# A nanobody against the Spo0A response regulatory domain

## The starting design and its pose

The starting design was a nanobody that set all three CDR loops against the response regulatory domain of the stage 0 sporulation protein A homolog from Clostridium acetobutylicum.

Target sequence: SVLIADDNKEFCNILNDYLLNQSDMIVVGIAKDGVEALKLIENKKPDLVVLDIIMPRLDGLGVLEKLNNKDAENLPRIIVLSAVGQDKITQRAITLGADYYVVKPFDMDVFTNRIREMF

Starting nanobody: QVQLVESGGGLVQAGGSLRLSCTASGRTFSIGSMAWFRQAPGKERDRVSAIRLNNGLTWYHDSVKGRFTISRDNAKNTVYLQMNSLKPEDTAVYYCAASKRGLAREPEYYDYWGQGTQVTVSS

Modelled complex:
């Protein structure tokens, strides 16, 4: 099961539609900011979170920090989405527990194959 | 496609120490976390400690906090459980387990299991 956390509505819709056409993947929720992402992680217990770094209210780094400070009994795998030139932020995300990162824009087939390799 | 091999169990007197090791082989990229469980005769299998492999975040059962330390060596695909100040109630078969999740509480979320190693603590 996959949770998408990104404030870009058009991107979320495209990614959601693509993942729904994959027979081995289920999208269990879409979060538009970090606060909503944390709630859905707790409530839906996804296997994977696709997490954009830049979001309102609580950004992707904030989500990772909150997950490190919570009771760590059930945590998903996490892919962070970054942009070109965000090397410091990406490295910080890895330190905070992101399992992998992907630079936007990306090929959807490559992305889903990477997900399959992680599982 | 992942195999787990435990080592380090044995007989020790109360107050003593043991260090358990668990090495993963095979498709190890798919492992997000590893844990130690234990099962004493007539009891359920309980999670003793767990570690998130990508950042080292750890969890400990209250009965072992301060006495046991879990650690990792990702280059060797190995986790360790340092068990200090051992008590007779720590006597059990200790199992290494691996999960595809970042961390998991329940045994059903652990995809791979070792065969177990006996730890016996004599009074």
């Amino acid at each position: 099961s996959v949770l998408i956390a990104d404030d870009n509505k058009e991107f979320c819709n495209i990614l959601n539609d693509y993942l729904l056409n994959q027979s081995d993947m289920i999208v269990v929720g879409i979060a538009k900011d970090g606060v909503e992402a944390l709630k859905l992680i707790e409530n839906k217990k996804p296997d994977l979170v696709v997490l954009d770094i830049i979001m309102p209210r609580l950004d992707g780094l904030g989500v990772l920090e909150k997950l490190n400070n919570k009771d760590a009994e059930n945590l998903p795998r996490i892919i962070v989405l970054s942009a070109v030139g965000q090397d410091k932020i990406t490295q910080r995300a890895i330190t905070l527990g992101a399992d992998y990162y992907v630079v936007k824009p990306f090929d959807m087939d490559v992305f889903t194959n990477r997900i399959r390799e992680m599982f | 496609q992942v195999q787990l091999v435990e080592s380090g169990g044995g007989l020790v007197q109360a107050g003593g120490s043991l260090r358990l090791s668990c090495t993963a082989s095979g498709r190890t990229f798919s492992i997000g976390s590893m844990a130690w469980f234990r099962q004493a005769p007539g009891k359920e299998r309980d999670r003793v400690s767990a570690i998130r492999l990508n950042n080292g975040l750890t969890w400990y059962h209250d009965s072992v906090k301060g006495r046991f330390t879990i650690s990792r060596d990702n280059a060797k695909n190995t986790v360790y459980l340092q068990m200090n100040s051992l008590k007779p109630e720590d006597t059990a078969v200790y199992y290494c387990a691996a999960s595809k999740r970042g961390l998991a509480r329940e045994p059903e979320y652990y995809d791979y299991w070792g065969q177990g190693t006996q730890v016996t603590v004599s009074s």

Residues are numbered sequentially along each chain, without an antibody numbering scheme. All structures and binding outcomes here are predictions from a modelled interface, and none was measured.

CDR1 lay by the target's strand residue Arg77 and the helix carrying Arg116 and Glu117. CDR2 covered the target loops around Asn68, Gly97 and Asp99. CDR3 ran along the target backbone from Glu73 to Leu75 and also reached Asp47 and Phe119. Each step altered the current lead, the best design up to that point, and was compared with it.

## CDR1 and CDR2

The first step put aspartate in place of Ser30, a CDR1 residue whose backbone hydrogen-bonded to the target's Arg77. The variant ranked worse, and the model could not place it with confidence. Although an acid near an arginine looks attractive, the target's Glu117 was also close and may have repelled it.

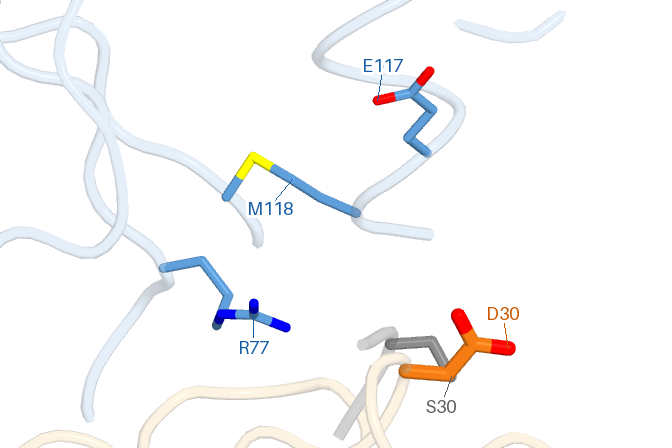
Aspartate in place of Ser30 near target Arg77, Glu117 and Met118, with the old side chain gray, the new one orange and target residues blue. Dashes in these pictures mark polar contacts in a single prediction; the description keeps to bonds found in a majority of the models.

Next came serine in place of Asn54 in CDR2. The asparagine had rested on the target's Gly97, hydrogen-bonding to its backbone and to Asp99. The modelled interaction got stronger, and this design became the current lead. Ser54 kept the Gly97 contacts and packed against Asp99 instead of bonding to it, while the binder's Leu57 gained contact with target Asn69. A smaller polar side chain probably let CDR2 settle more comfortably.

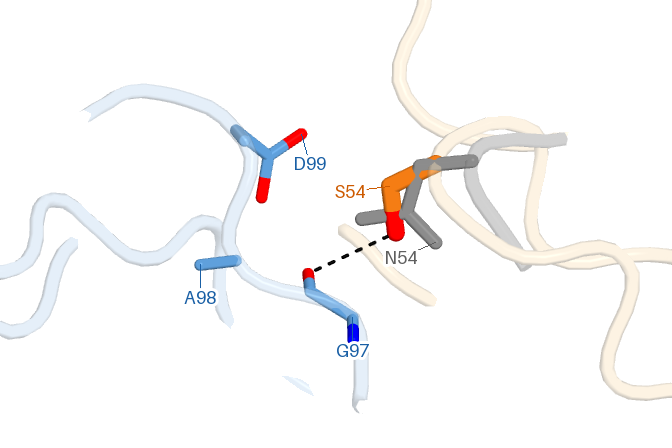
Serine in place of Asn54, with target Gly97, Ala98 and Asp99.

Alanine in place of Leu57 then shortened the side chain lying against the target's Asn69. This substitution was computed to be unfavorable. Ala57 made no lasting contact, which suggested that the position needed more length to reach the target loop.

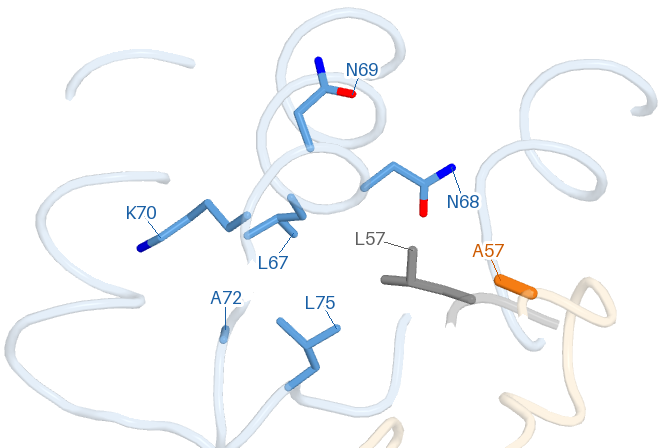
Alanine in place of Leu57, beside the target loop that includes Asn68, Asn69 and Lys70.

The following step placed methionine at Arg52 in CDR2. The arginine had lain across target Leu75 and Gly97 and hydrogen-bonded to the Gly97 backbone. By the score, the variant was far inferior, and no reliable pose emerged. Methionine offers a long, flexible chain for packing but cannot donate a side-chain hydrogen bond, so arginine's polar tip probably mattered.

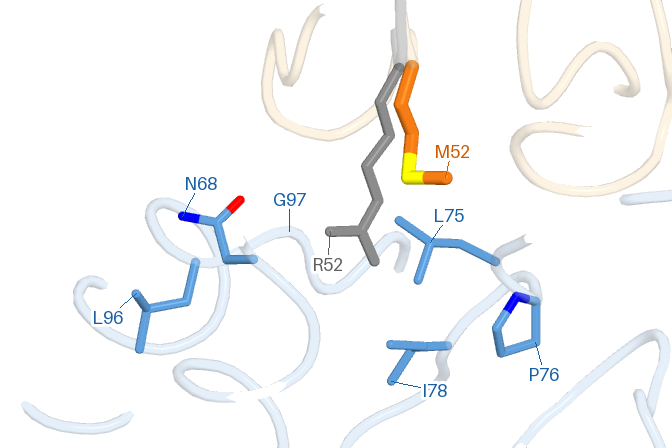
Methionine in place of Arg52, laid onto the earlier design's pose near target Asn68, Leu75 and Gly97.

## CDR3 and the loops beside it

In CDR3, asparagine went in place of Leu103, which had packed against target Ala72 and Leu75 and paired backbone to backbone with Leu75. The design ranked worse. Asn103 kept the Leu75 contacts and added hydrogen bonds to the backbones of target Ala72 and Asn74, but the packing on Ala72 disappeared, as did the bond from the binder's Arg27 to target Arg116. This nonpolar patch apparently suited leucine better than it suited extra polar contacts.

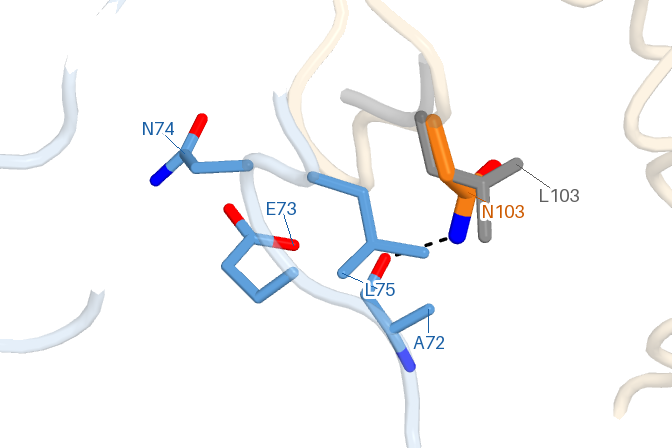
Asparagine in place of Leu103, with target Ala72, Glu73, Asn74 and Leu75.

One step combined aspartate in place of Ser54 with proline in place of Thr58. The serine had contacted target Gly97 and Asp99, whereas the threonine only grazed Lys70. The pair was computed to be strongly unfavorable and left the pose uncertain. Aspartate may have been repelled by the target's Asp99, or proline may have distorted CDR2, and the two effects could not be separated.

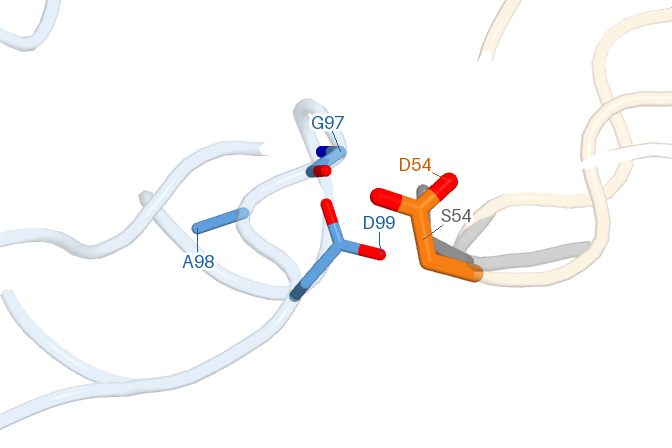
Aspartate in place of Ser54, laid onto the earlier design's pose beside target Gly97, Ala98 and Asp99.

Asparagine in place of Gly32 added a side chain where CDR1 had only brushed the target's Arg77. The modelled interaction got much weaker, with no dependable pose. So faint a contact did not explain the loss, though glycine may have provided room or a backbone shape that the loop needed.

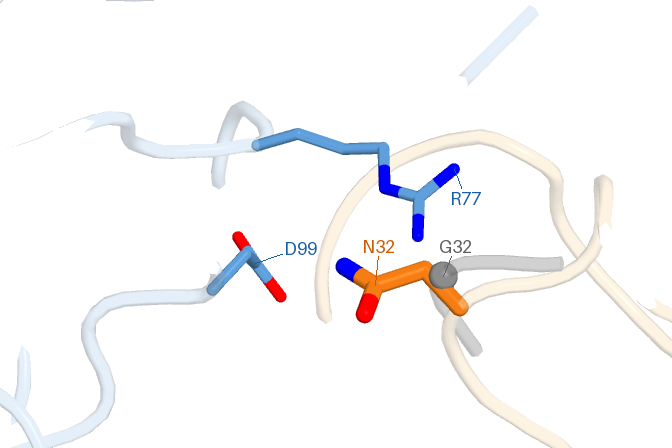
Asparagine in place of Gly32, near target Arg77 and Asp99.

Glutamine in place of Leu57 came together with lysine in place of Arg105 in CDR3. The leucine had touched target Asn69. The arginine had held target Glu73 through packing, a salt bridge and a backbone hydrogen bond, and its backbone also bonded to Asn74. The ranking was essentially unchanged, so the current lead stayed. Lys105 reproduced the arginine's contacts, while Gln57 packed on target Asn68 and bonded to the backbones of Leu67 and Asn69. Both replacements may have been tolerated because they preserved reach, although opposing effects could have cancelled.

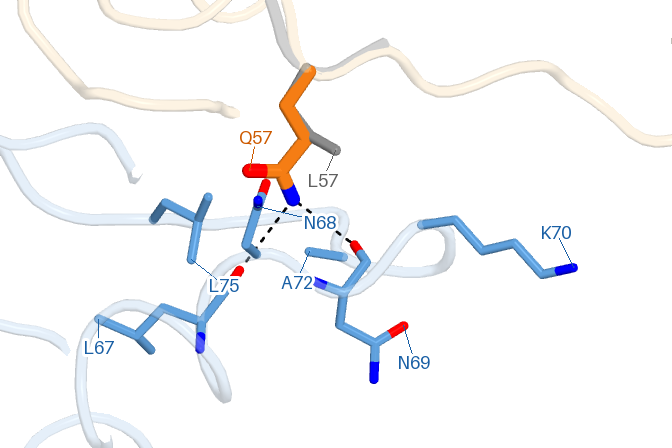
Glutamine in place of Leu57, with nearby target residues including Leu67, Asn68 and Asn69.

Another pairing put valine in place of Gly32 and leucine in place of Gly102. The first glycine lay just within reach of target Arg77, and the second, in CDR3, made a backbone hydrogen bond with target Leu75. This variant ranked far worse and could not be positioned confidently. Crowding at either site was plausible, but neither substitution could be blamed individually.

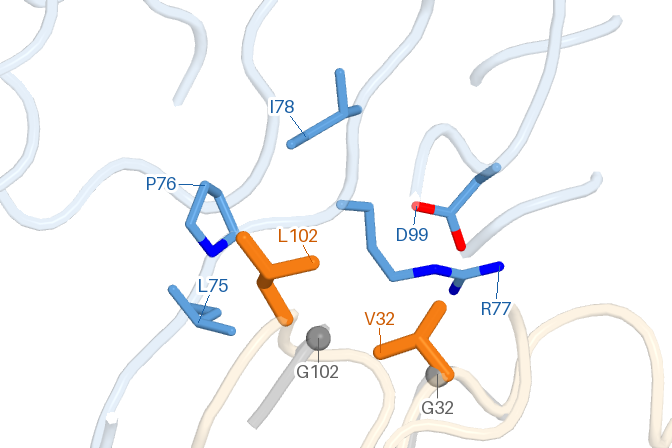
Leucine in place of Gly102 and valine in place of Gly32, laid onto the earlier design's pose near target Leu75, Pro76, Arg77 and Asp99.

Tyrosine then went in place of Arg101, the CDR3 residue that formed a salt bridge with target Asp47 and a hydrogen bond to the Pro46 backbone. The result was much inferior by the score, and its pose was unresolved. A neutral, rigid ring cannot supply that salt bridge, which had probably helped anchor the loop.

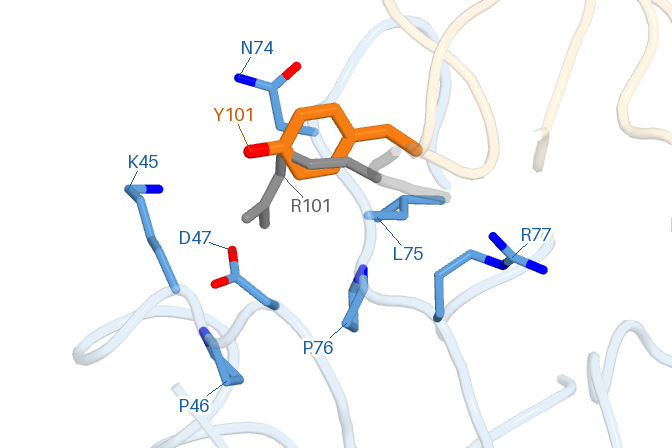
Tyrosine in place of Arg101, among target residues including Lys45, Pro46 and Asp47.

## CDR1 and the far side of CDR3

Leucine in place of Ile31 changed the branching of a CDR1 side chain that scarcely met the target's Arg77. The substitution was computed to be favorable and was carried forward. Leu31 remained just as peripheral, but the binder's Arg52 gained a hydrogen bond to target Asn68, and its Asn55 gained one to the target's Thr95 backbone. The binder's Leu103 lost its packing on target Ala72. Any benefit was probably indirect, arising from a small adjustment of the loops.

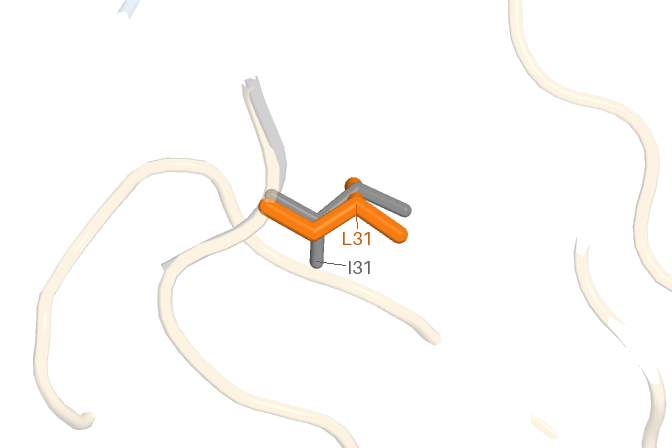
Leucine in place of Ile31, with no target residue close enough to be drawn.

The next step introduced tyrosine in place of Phe29 and isoleucine in place of Arg105. By then the phenylalanine only skimmed target Arg77, Glu117 and Met118. The arginine had its salt bridge, packing and backbone bond with target Glu73, plus a hydrogen bond to the Asp71 backbone. The design ranked better and became the current lead with both substitutions.

Tyr29 bonded to target Arg77 through its own backbone. Ile105 kept the packing and backbone bond with Glu73, suggesting that the salt bridge was dispensable. Elsewhere, the binder's Tyr109 bonded to target Asn74, its Arg101 bonded to the Leu75 backbone, and its Leu103 regained Ala72. Packing was lost between binder Leu57 and target Lys70, and between binder Arg101 and target Asn74. Neither substitution was tested alone, so the credit belonged to the pair.

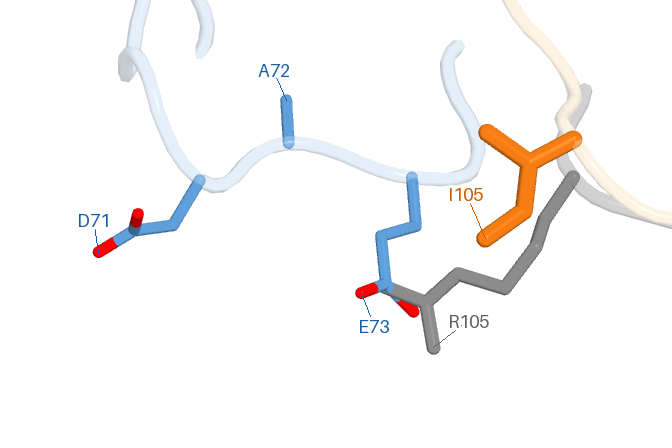
Isoleucine in place of Arg105, with target Asp71, Ala72 and Glu73.

## The center of the interface and its flanks

Lysine in place of Arg52 was joined by arginine in place of Gly102. In the current lead, Arg52 lay on target Leu75 and Gly97 and hydrogen-bonded to Asn68 and the Leu96 backbone, while Gly102 paired with the Leu75 backbone. The modelled interaction became far weaker, and no trustworthy pose was found. Lysine might have failed to reproduce arginine's spread of hydrogen bonds, or the new arginine might have lacked room.

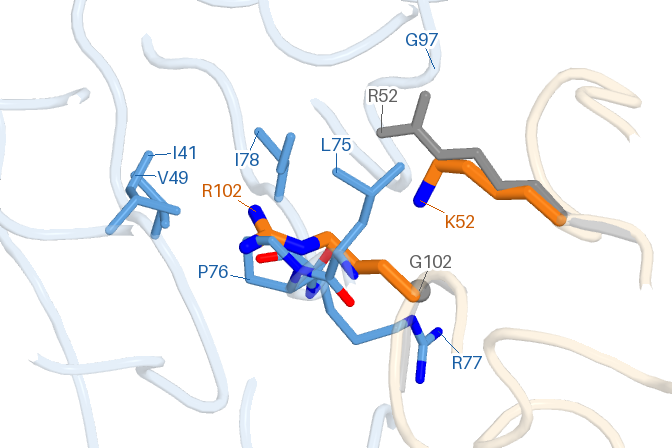
Arginine in place of Gly102 and lysine in place of Arg52, laid onto the earlier design's pose near target Leu75, Pro76, Arg77 and Gly97.

In CDR1, tyrosine went in place of Arg27, which had hydrogen-bonded to the backbone of target Glu117. This was computed to be very unfavorable. Tyr27 found no stable contact and the pose shifted, separating the binder's Lys100 from target Phe119 and its Leu57 from target Asn69. The arginine had probably tethered this edge to the end of the target helix, where exposed carbonyls suit a positive group.

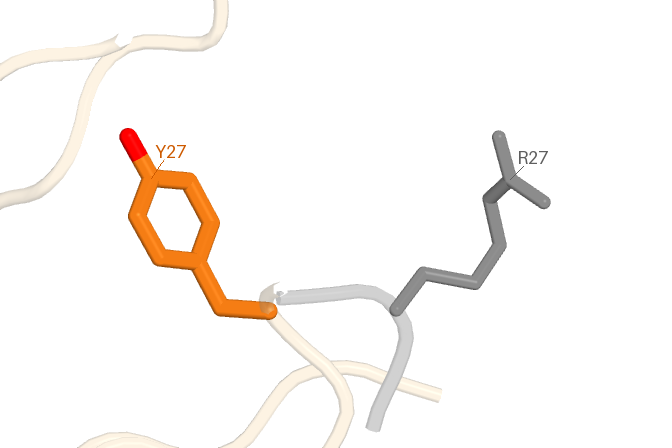
Tyrosine in place of Arg27, with the old binder laid onto the new pose and no target residue near enough to be drawn.

Leucine in place of Ser54 altered the side chain that packed on target Gly97 and Asp99 and bonded to the Gly97 backbone. The variant ranked much worse. Leu54 retained the packing but lost the hydrogen bond. The binder's Arg52 also lost its bonds to target Asn68 and Leu96, and its Asn55 lost the bond to Thr95. New bonds from binder Arg27 and Arg101 to the backbones of target Phe119 and Lys45, respectively, did not compensate. A bulky nonpolar group seemed to unseat the polar network of CDR2.

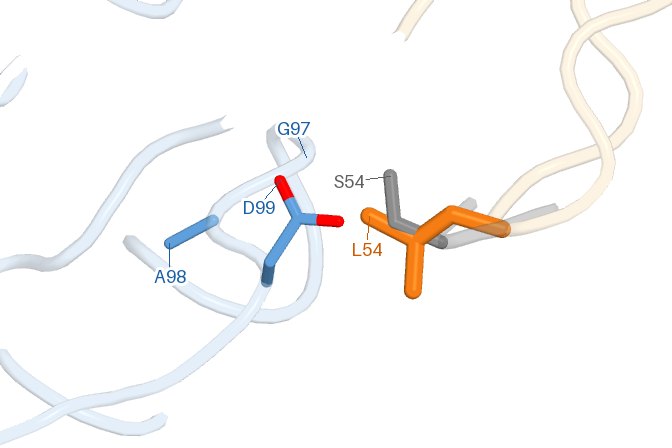
Leucine in place of Ser54, with target Gly97, Ala98 and Asp99.

Arginine in place of Gly102 was then tried alone, at the backbone pairing with target Leu75. It was far inferior by the score and gave no convincing pose. This substitution, probably through crowding, was enough to account for the earlier result with lysine at position 52, so the lysine's own effect remained unknown.

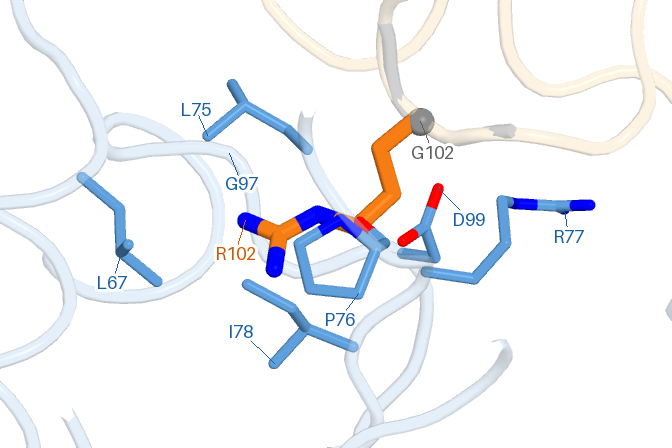
Arginine in place of Gly102, laid onto the earlier design's pose among target residues including Leu75, Pro76 and Arg77.

Asparagine went in place of Arg101, which by now bonded to target Asn74 and the Pro46 and Leu75 backbones while keeping its salt bridge to Asp47. The modelled interaction weakened sharply, and the pose was uncertain. Like tyrosine, asparagine can form hydrogen bonds but lacks positive charge, so the site appeared to need a long, cationic side chain.

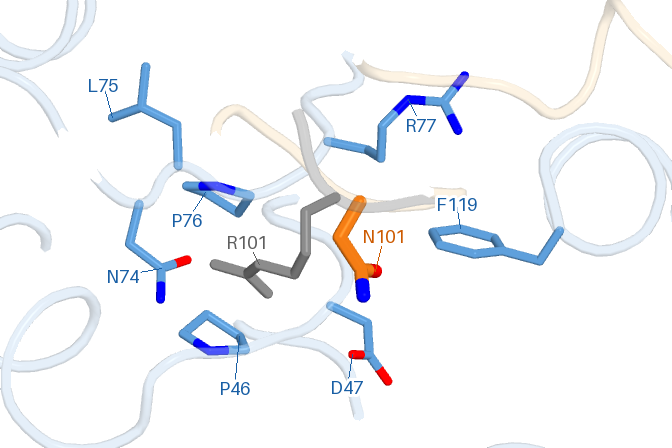
Asparagine in place of Arg101, laid onto the earlier design's pose near target Pro46, Asp47, Asn74 and Leu75.

Serine in place of Gly102 added only a small side chain to the residue paired with the target's Leu75 backbone. The design ranked far worse and had no confident placement. Since serine and arginine each did poorly alone, the position probably had no space for a side chain or needed a backbone conformation that favors glycine.

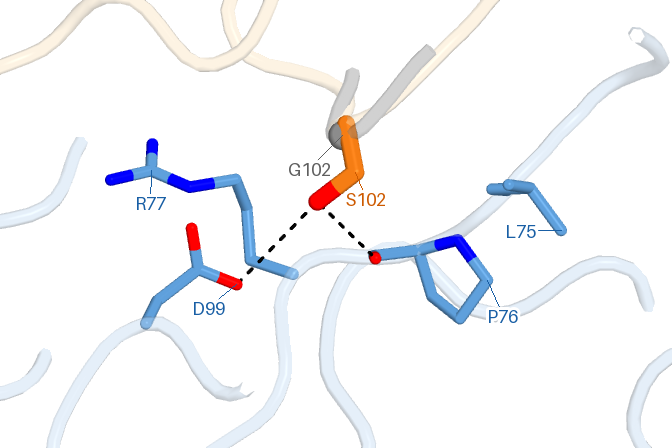
Serine in place of Gly102, with target Leu75, Pro76, Arg77 and Asp99.

## The whole interface

The best design overall carried tyrosine in place of Phe29, leucine in place of Ile31, serine in place of Asn54 and isoleucine in place of Arg105. It ranked far better than the starting nanobody, and its interface was predicted with confidence.

Final nanobody: QVQLVESGGGLVQAGGSLRLSCTASGRTYSLGSMAWFRQAPGKERDRVSAIRLSNGLTWYHDSVKGRFTISRDNAKNTVYLQMNSLKPEDTAVYYCAASKRGLAIEPEYYDYWGQGTQVTVSS

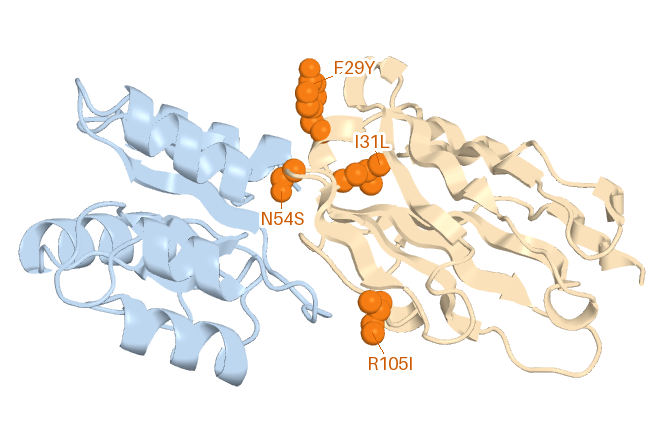
The whole final complex, with the target pale blue, the binder pale orange and the side chains that differ from the start as orange spheres.

The predictions favored a binder that meets this target's exposed backbone closely. In CDR3, that meant glycine at 102 and a nonpolar leucine at 103, both paired with target Leu75, next to an arginine at 101 reaching target Asp47. Binder position 105 kept its backbone bond and packing with target Glu73 whether or not it was charged.

In CDR2, the predictions favored arginine at 52, a small neutral hydrogen-bonding residue at 54 beside target Gly97 and Asp99, and enough length at 57 to reach the target's Asn69 loop. In CDR1, they favored arginine at 27 by the target's helix end, serine over aspartate at 30, leucine over isoleucine at 31 and glycine at 32, with tyrosine at 29 supported only alongside isoleucine at 105. The changes to avoid, on these predictions, were adding side chains at the binder's Gly32 or Gly102, putting nonpolar bulk at 54, and trading its arginines at 27, 52 or 101 for uncharged residues.